User: The target is 8-oxo-dGTP diphosphatase.

Target sequence: MRLTTLCYIEKDGKYLMLHRTKKKNDENHDKWIGVGGKFEPGESPDECLIREVKEETGLTLTTYQFRGIVTFCSDEWEDEYMHLFTATEFERRSQSDCVHEQVAKADCECPLYGELTECREGTLEWVDKEKVLSLPTWEGDHLFLERLLSDDPQFFSLKVVYEGEHLAKWTFY

Starting minibinder: QTYETGADYLRARAAQPGGSAEAARRALERLERGELSPIHRAVLDWFARNADRYTDENRLQFLERFQ

Structure prediction before any mutation:
Amino acid sequence: MRLTTLCYIEKDGKYLMLHRTKKKNDENHDKWIGVGGKFEPGESPDECLIREVKEETGLTLTTYQFRGIVTFCSDEWEDEYMHLFTATEFERRSQSDCVHEQVAKADCECPLYGELTECREGTLEWVDKEKVLSLPTWEGDHLFLERLLSDDPQFFSLKVVYEGEHLAKWTFY
Amino acid sequence: QTYETGADYLRARAAQPGGSAEAARRALERLERGELSPIHRAVLDWFARNADRYTDENRLQFLERFQ
């Protein structure tokens, strides 16, 4: 059983989305997803969330909410418990975090300086929340994105079962 | 069978007997009154294109979000 986090980071009516294009043998290839990753040994969901967001985007989360657990089952991929979060406040990487601090700010080539970090799994983009559902995603993502985007989101448990890339069934608890 | 829009799906579902028919009728009424958010309209359009692959229990649970 794989343990992961996934976070939809919000700003100005947009979500930060990751277009998965670069990783070999990626179950998410060519799909748009939130930011996240696998737990390291001994991590809580919160610790994994903060570490993965920092590693993938350069952002340090300061306000986030645990929204639900998605049990992902597939005939092709390992079963997974995905810990789903949204985040509304964060700090961008500061000059003190830049490994190129010996270079003047105007000459710094660090991608973290004033910009999002380049992600190894793909490209990060801010996408209008209203357009996220039009992107290539897992079909079951529509189910939980509706919950996240509602006016008063409640914590949920969702199981999704896939046959290949097609959602075969689901259960909300 | 697939539908081009959520509204087309809801009309077809409401016209047939079954467990999710009344939920579809209520969702259609809200859609026609302009009471559904842009997000709910988009999710409904997605569901319409895929609804025949799911059980009636899944359709009912989904449609309850539009009540």
């Amino acid at each position: 059983m794989r343990l992961t986090t996934l976070c939809y980071i919000e700003k100005d009516g947009k979500y930060l989305m990751l277009h998965r294009t670069k990783k070999k043998n990626d179950e998410n290839h060519d799909k748009w997803i939130g930011v996240g990753g696998k737990f390291e040994p001994g991590e809580s969901p919160d610790e994994c969330l903060i570490r993965e967001v920092k590693e993938e985007t350069g952002l340090t989360l300061t306000t986030y909410q645990f929204r639900g657990i998605v049990t992902f089952c597939s005939d092709e991929w390992e079963d997974e418990y995905m810990h789903l979060f949204t985040a509304t406040e964060f700090e961008r990487r500061s000059q003190s975090d830049c490994v190129h601090e010996q270079v003047a700010k105007a000459d710094c080539e660090c991608p973290l300086y004033g910009e999002l970090t380049e992600c190894r799994e793909g490209t990060l983009e801010w996408v209008d929340k209203e357009k996220v559902l039009s992107l290539p995603t897992w079909e079951g993502d529509h189910l939980f994105l509706e919950r996240l985007l509602s006016d008063d989101p409640q914590f949920f448990s969702l199981k999704v079962v896939y046959e290949g890339e097609h959602l075969a069934k689901w259960t909300f608890y | 069978q697939t539908y081009e829009t959520g509204a087309d799906y809801l009309r077809a579902r409401a016209a047939q007997p079954g467990g999710s028919a009344e939920a579809a009728r209520r969702a259609l009424e809200r859609l026609e009154r302009g009471e559904l958010s842009p997000i709910h309209r988009a999710v409904l359009d997605w569901f319409a294109r895929n609804a025949d692959r799911y059980t009636d229990e899944n359709r009912l649970q989904f449609l309850e979000r539009f009540q």

Expert: All structures and outcomes here come from comparing predicted interfaces, not from measurements.

User: How do the binder edits Gln61Thr and Phe62Tyr fare in the first round?

Expert: Gln61 hydrogen-bonds to target Trp170 and the Phe172 backbone, while Phe62 rests on target Leu143. The pair ranks far worse, with no reliable binding pose. Threonine may be too short to keep glutamine's bonds.

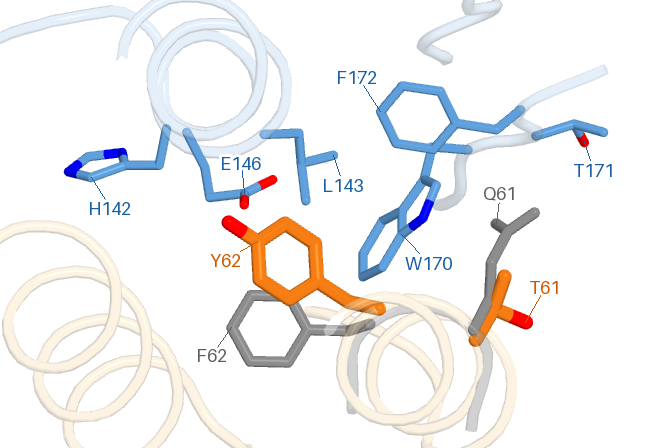
Gln61Thr and Phe62Tyr overlaid on the earlier pose, with old side chains gray, new ones orange, and target residues, including Leu143, Trp170 and Phe172, blue. Throughout, dashed lines are the polar contacts of just the one model drawn; some don't hold up in repeat predictions, and the text doesn't count them.

User: What about Val43Thr with Arg53Trp?

Expert: Val43 touches target Leu133 and Glu146, and Arg53 forms a salt bridge with target Glu139. Predicted binding is much weaker, and the pose uncertain. Losing the charge pair could matter, as could putting a hydroxyl beside leucine.

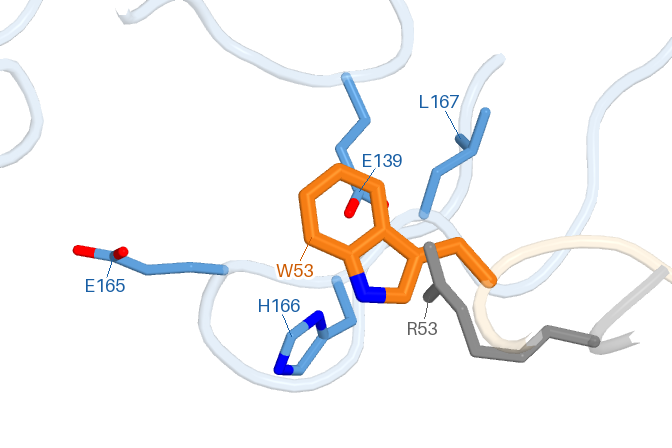
Arg53Trp overlaid on the earlier pose, near target Glu139, His166 and Leu167.

User: And Ala23Leu with Asn58His?

Expert: Ala23 has no consistent target contact; Asn58 lies against target Trp170 and hydrogen-bonds to its backbone. This variant ranks far worse and has no dependable placement. A rigid ring may fit poorly at 58, or leucine may disturb the binder's fold.

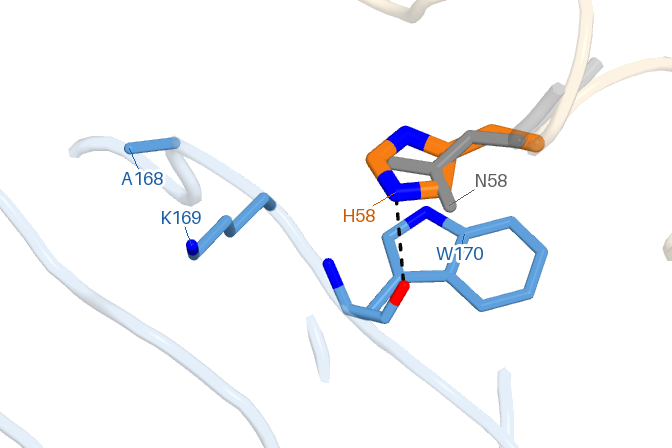
Asn58His beside target Ala168, Lys169 and Trp170.

User: What happens with Ile39Leu and Val43Glu?

Expert: Ile39 sits against target Leu133 and Leu149, and Val43 against target Leu133 and Glu146. The edits are expected to reduce affinity sharply. No clear pose emerges, possibly because target Glu146 repels the new glutamate.

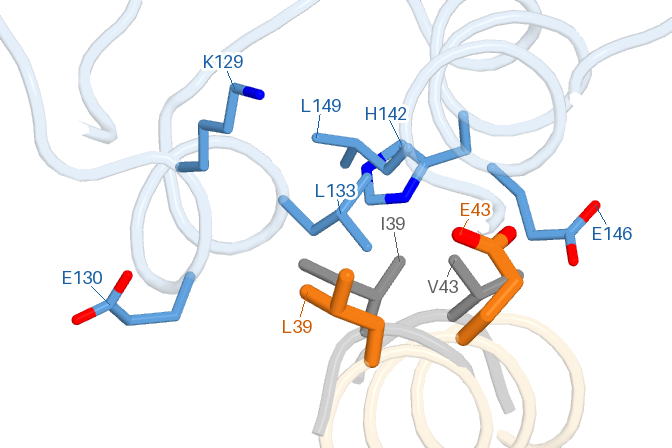
Ile39Leu and Val43Glu near target Leu133, Glu146 and Leu149.

User: How about Phe47Ser and Arg53His?

Expert: Phe47 leans on target Trp170, and Arg53 pairs with target Glu139. The result ranks far worse, with its placement unresolved. Serine probably gives up aromatic packing, while the shorter, mostly neutral histidine is a poor salt-bridge partner.

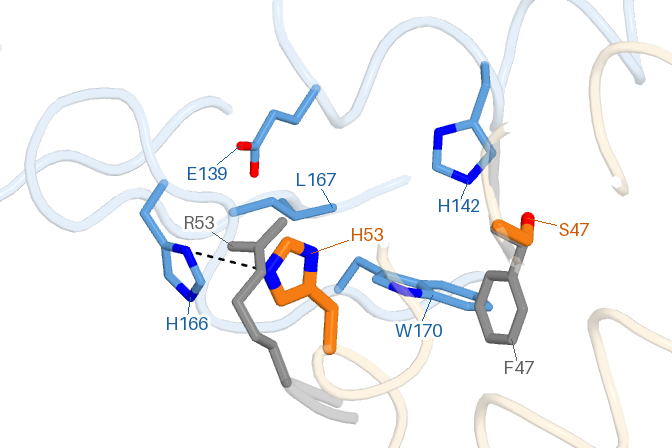
Phe47Ser and Arg53His with target Glu139 and Trp170.

User: What do Ile39Tyr and His40Asn do?

Expert: Ile39 contacts target Leu133 and Leu149; His40 hydrogen-bonds to target Glu146. Predicted binding becomes far weaker, leaving no trustworthy pose. Tyrosine might crowd the leucines, and asparagine might not reach the glutamate.

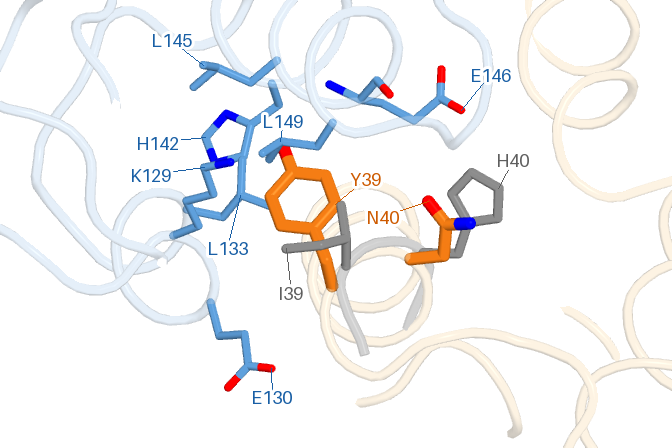
Ile39Tyr and His40Asn overlaid on the earlier pose, near target Leu133, Glu146 and Leu149.

User: Suppose Phe47Tyr, Asn50Arg and Phe62Ala come together?

Expert: Phe47 meets target Trp170, Asn50 grazes target Glu139, and Phe62 meets target Leu143. The trio ranks far worse and cannot be placed reliably. Alanine may leave too little nonpolar surface, though either other edit could be responsible.

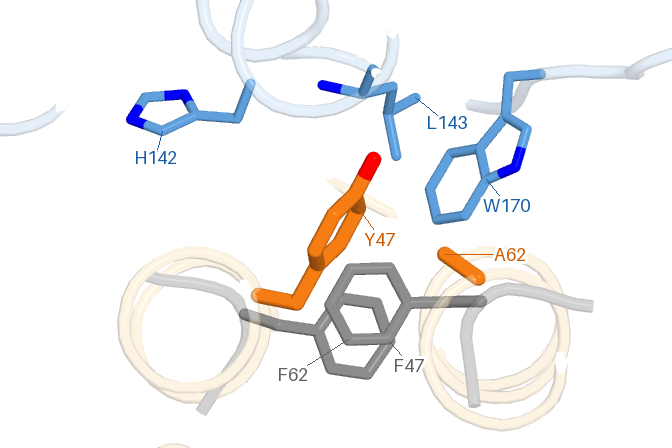
Phe47Tyr and Phe62Ala overlaid on the earlier pose, near target His142, Leu143 and Trp170.

User: What follows from Trp46Phe and Asn58Gln?

Expert: Trp46 spans target Glu139, His142 and Leu143, and Asn58 bonds to the target's Trp170 backbone. Predicted binding is much weaker, and the new contacts are uncertain. Phenylalanine's smaller ring plausibly covers less of the target helix.

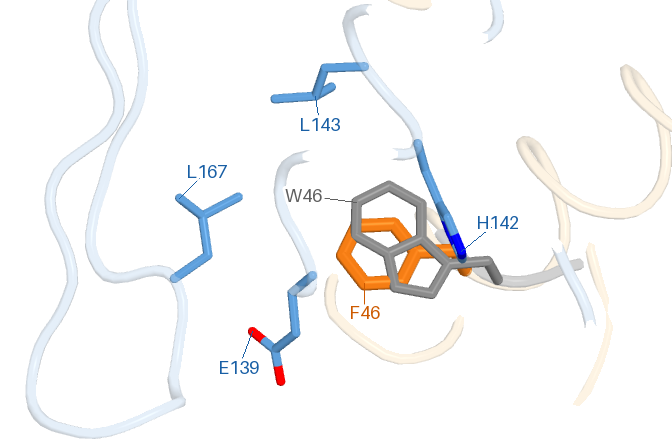
Trp46Phe beside target Glu139, His142 and Leu143.

User: And Trp46His with Arg65Thr?

Expert: Trp46 covers that same patch, while Arg65 forms a salt bridge with target Glu146, close to the like-charged target Arg147. This pair ranks far worse, without a convincing pose. A smaller ring and a lost charge pair could both contribute.

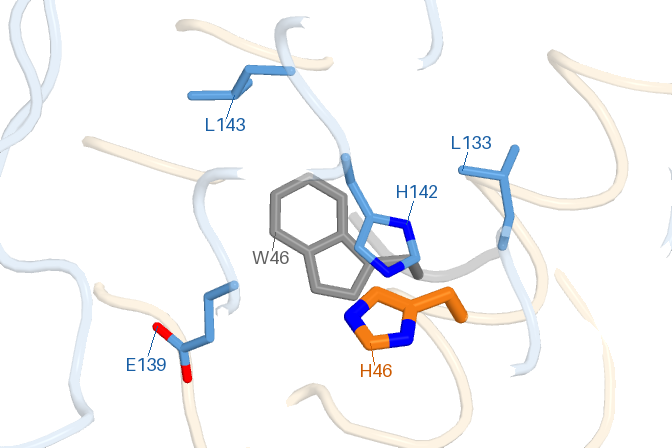
Trp46His near target Glu139, His142 and Leu143.

User: How does a round of Val43Ile and Arg53Leu go?

Expert: Val43 contacts target Leu133 and Glu146, and Arg53 offsets the charge of target Glu139. These edits are expected to reduce affinity greatly, and the pose is doubtful. Every replacement of Arg53 has accompanied a large setback, which hints that its salt bridge matters, although none isolates it.

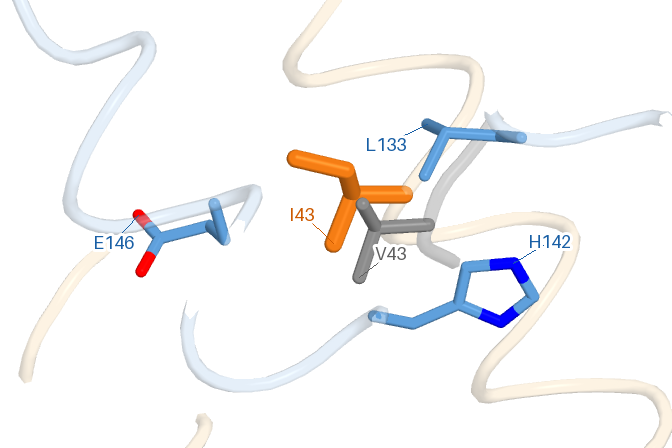
Val43Ile among target Leu133, His142 and Glu146.

User: What about Asn58Ile and Arg65Lys?

Expert: Asn58 bonds to the target's Trp170 backbone, and Arg65 lies along target Glu146 and Arg147. The variant ranks far worse, so the starting sequence is still the working design. No reliable pose results; branched isoleucine may fit awkwardly, and lysine keeps the charge with less reach.

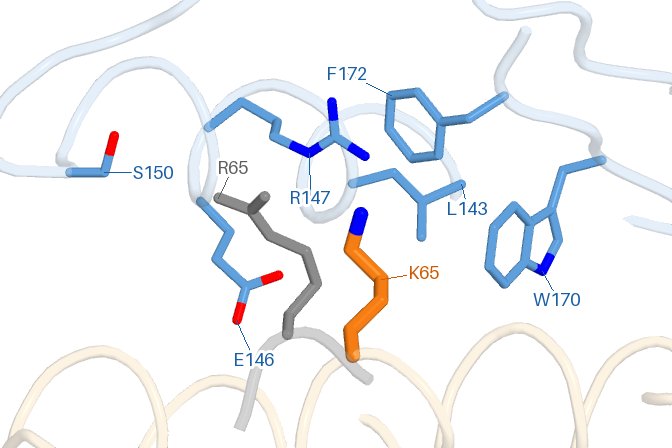
Arg65Lys near target Glu146 and Arg147.

User: And His40Lys, Val43Phe and Phe66Leu?

Expert: His40 hydrogen-bonds to target Glu146, Val43 touches target Leu133 and Glu146, and Phe66 has no consistent target contact. This combination ranks far better and becomes the working design.

Lys40 now forms a salt bridge with target Glu146, and Phe43 lies across target His142, Leu143 and Glu146. Leu66 stays off the interface. Meanwhile, Gln61 lets go of target Phe172, and Phe62 of target Leu143. The charge pair and broad ring probably outweigh those losses, but no single edit can take the credit.

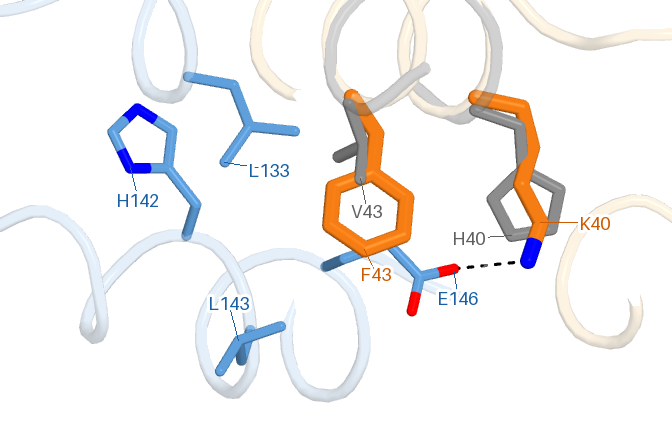
His40Lys and Val43Phe with target His142, Leu143 and Glu146.

User: What do Ala42Arg and Asn58Asp do from there?

Expert: Ala42 rests on target Leu133, and Asn58 still bonds to the target's Trp170 backbone. Predicted binding is far weaker, so neither edit stays. The pose is unresolved, but a long, charged arginine may suit the leucine poorly, and aspartate's charge may be costly to bury.

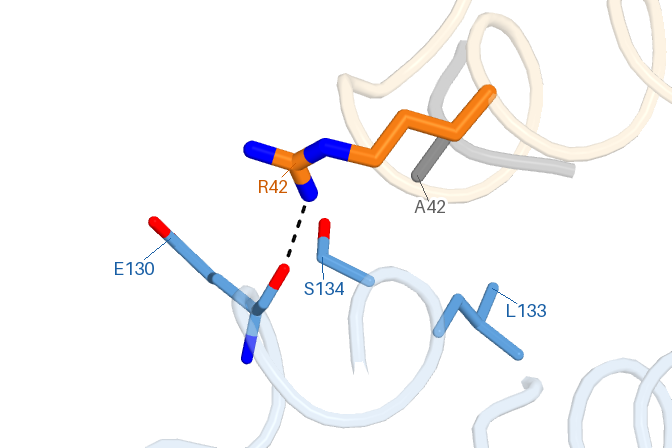
Ala42Arg near target Glu130, Leu133 and Ser134.

User: How about Thr55Ser with Phe62Val?

Expert: Thr55 only brushes target Lys169, and Phe62 now lacks a steady target partner. The pair ranks better, and both edits join the working design. Val62 nestles against target Trp170, while Ser55 makes no lasting contact. Binder Tyr54 gains contact with target Ala168, and Gln61 a hydrogen bond to target Trp170. Compact, nonpolar valine may let the binder's fourth helix settle against this target strand.

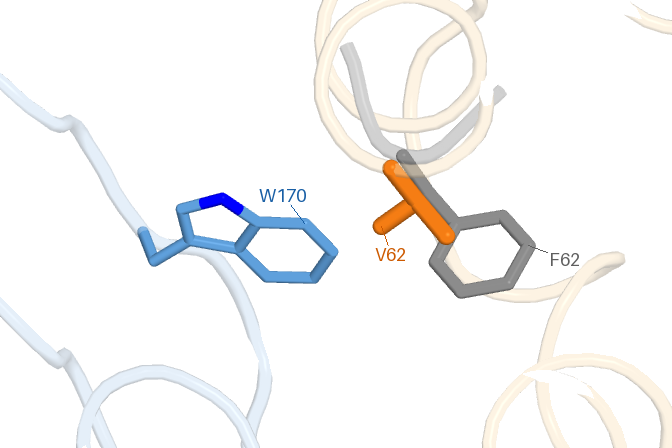
Phe62Val beside target Trp170.

User: What happens with Tyr9Phe and Asn58Met?

Expert: Tyr9 has no regular target contact, while Asn58 keeps its bond to the target's Trp170 backbone. Predicted binding is essentially unchanged, and the working design stays as it is. Met58 lies along target Lys169 and Trp170, Phe9 remains off the interface, and Tyr54 loses its packing against target Leu167 and Ala168. The new packing may roughly offset those losses and the missing hydrogen bond.

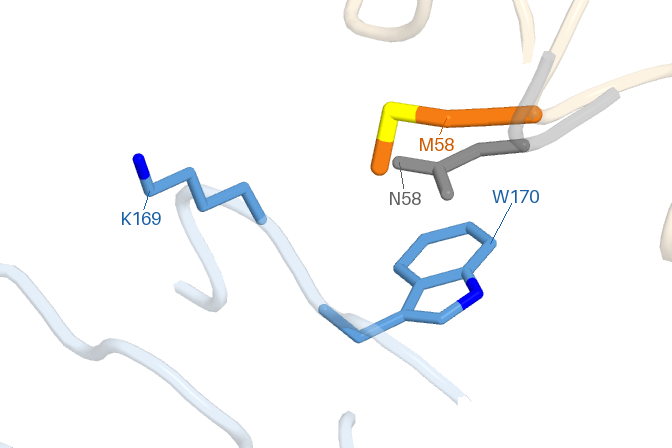
Asn58Met with target Lys169 and Trp170.

User: And Asn58Met with Asn50Pro?

Expert: Asn58 has that same backbone bond, and Asn50 skims target Glu139. Together the edits are expected to enhance affinity, and both are carried forward. Met58 again meets target Lys169 and Trp170, while Pro50 still only skims the glutamate. Phe47 loses contact with target Trp170, and Tyr54 with target Ala168.

These contacts don't explain the gain. Proline might reshape the binder's third helix, but the previous round also carried Tyr9Phe, so the comparison doesn't isolate it.

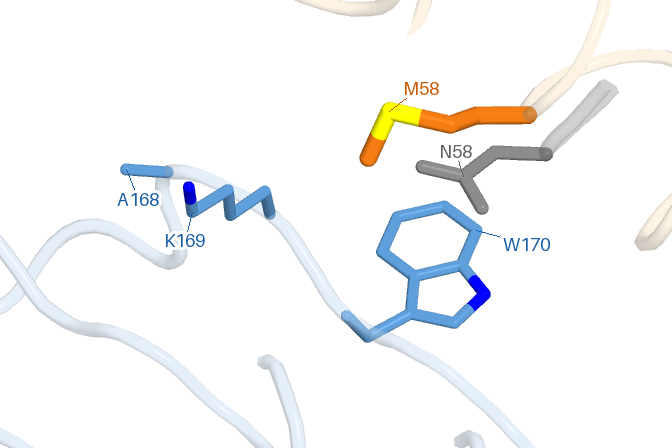
Asn58Met near target Ala168, Lys169 and Trp170.

User: What about Phe43Ile, Met58Trp and Gln61Phe?

Expert: Phe43 covers target His142, Leu143 and Glu146, Met58 touches target Lys169 and Trp170, and Gln61 hydrogen-bonds to that tryptophan. The variant ranks far worse and is dropped. It has no dependable pose, perhaps because isoleucine covers less of the target helix while two bulky rings crowd the strand.

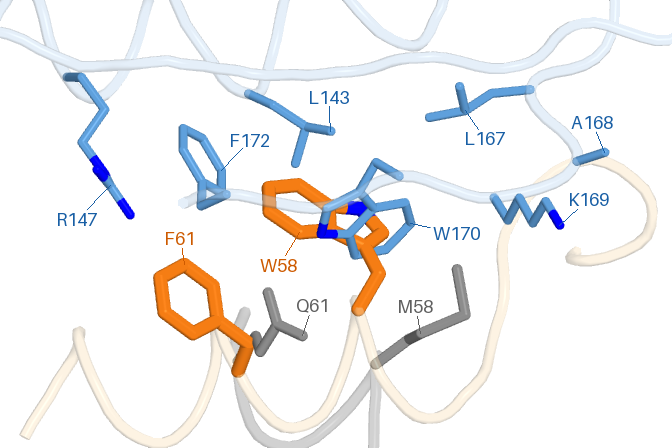
Met58Trp and Gln61Phe overlaid on the earlier pose, near target Lys169, Trp170 and Phe172.

User: Which design ranks best overall?

Expert: The one carrying His40Lys, Val43Phe, Asn50Pro, Thr55Ser, Asn58Met, Phe62Val and Phe66Leu. It ranks far better than the start, and its interface is confidently predicted.

Final sequence: QTYETGADYLRARAAQPGGSAEAARRALERLERGELSPIKRAFLDWFARPADRYSDEMRLQVLERLQ

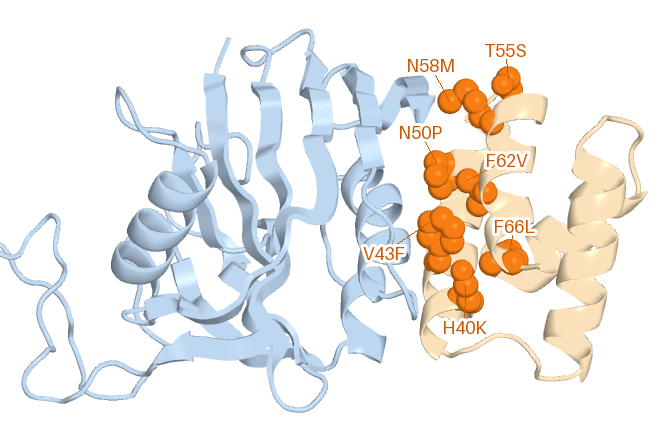
The whole final complex, with the target pale blue, the binder pale orange, and side chains that differ from the start as orange spheres.

User: What does this target want from a binder?

Expert: The predictions favor large aromatic rings at binder positions 43 and 46, with phenylalanine and tryptophan covering target His142 and Leu143. Positive side chains flank them: Lys40 and Arg65 pair with target Glu146, and Arg53 with target Glu139. Nonpolar Ile39 and Ala42 meet target Leu149 and Leu133, respectively.

Along the target strand, they favor flexible methionine at 58 and compact valine at 62. These join binder Tyr54 around target Trp170, to which Gln61 hydrogen-bonds. Arg53 and Tyr54 also bond to the target's Leu167 backbone.

Because edits always come in groups, the warnings are tentative. The predictions disfavor shrinking Trp46, replacing Arg53, putting threonine, glutamate or isoleucine at 43, and placing rings, isoleucine, glutamine or aspartate at 58.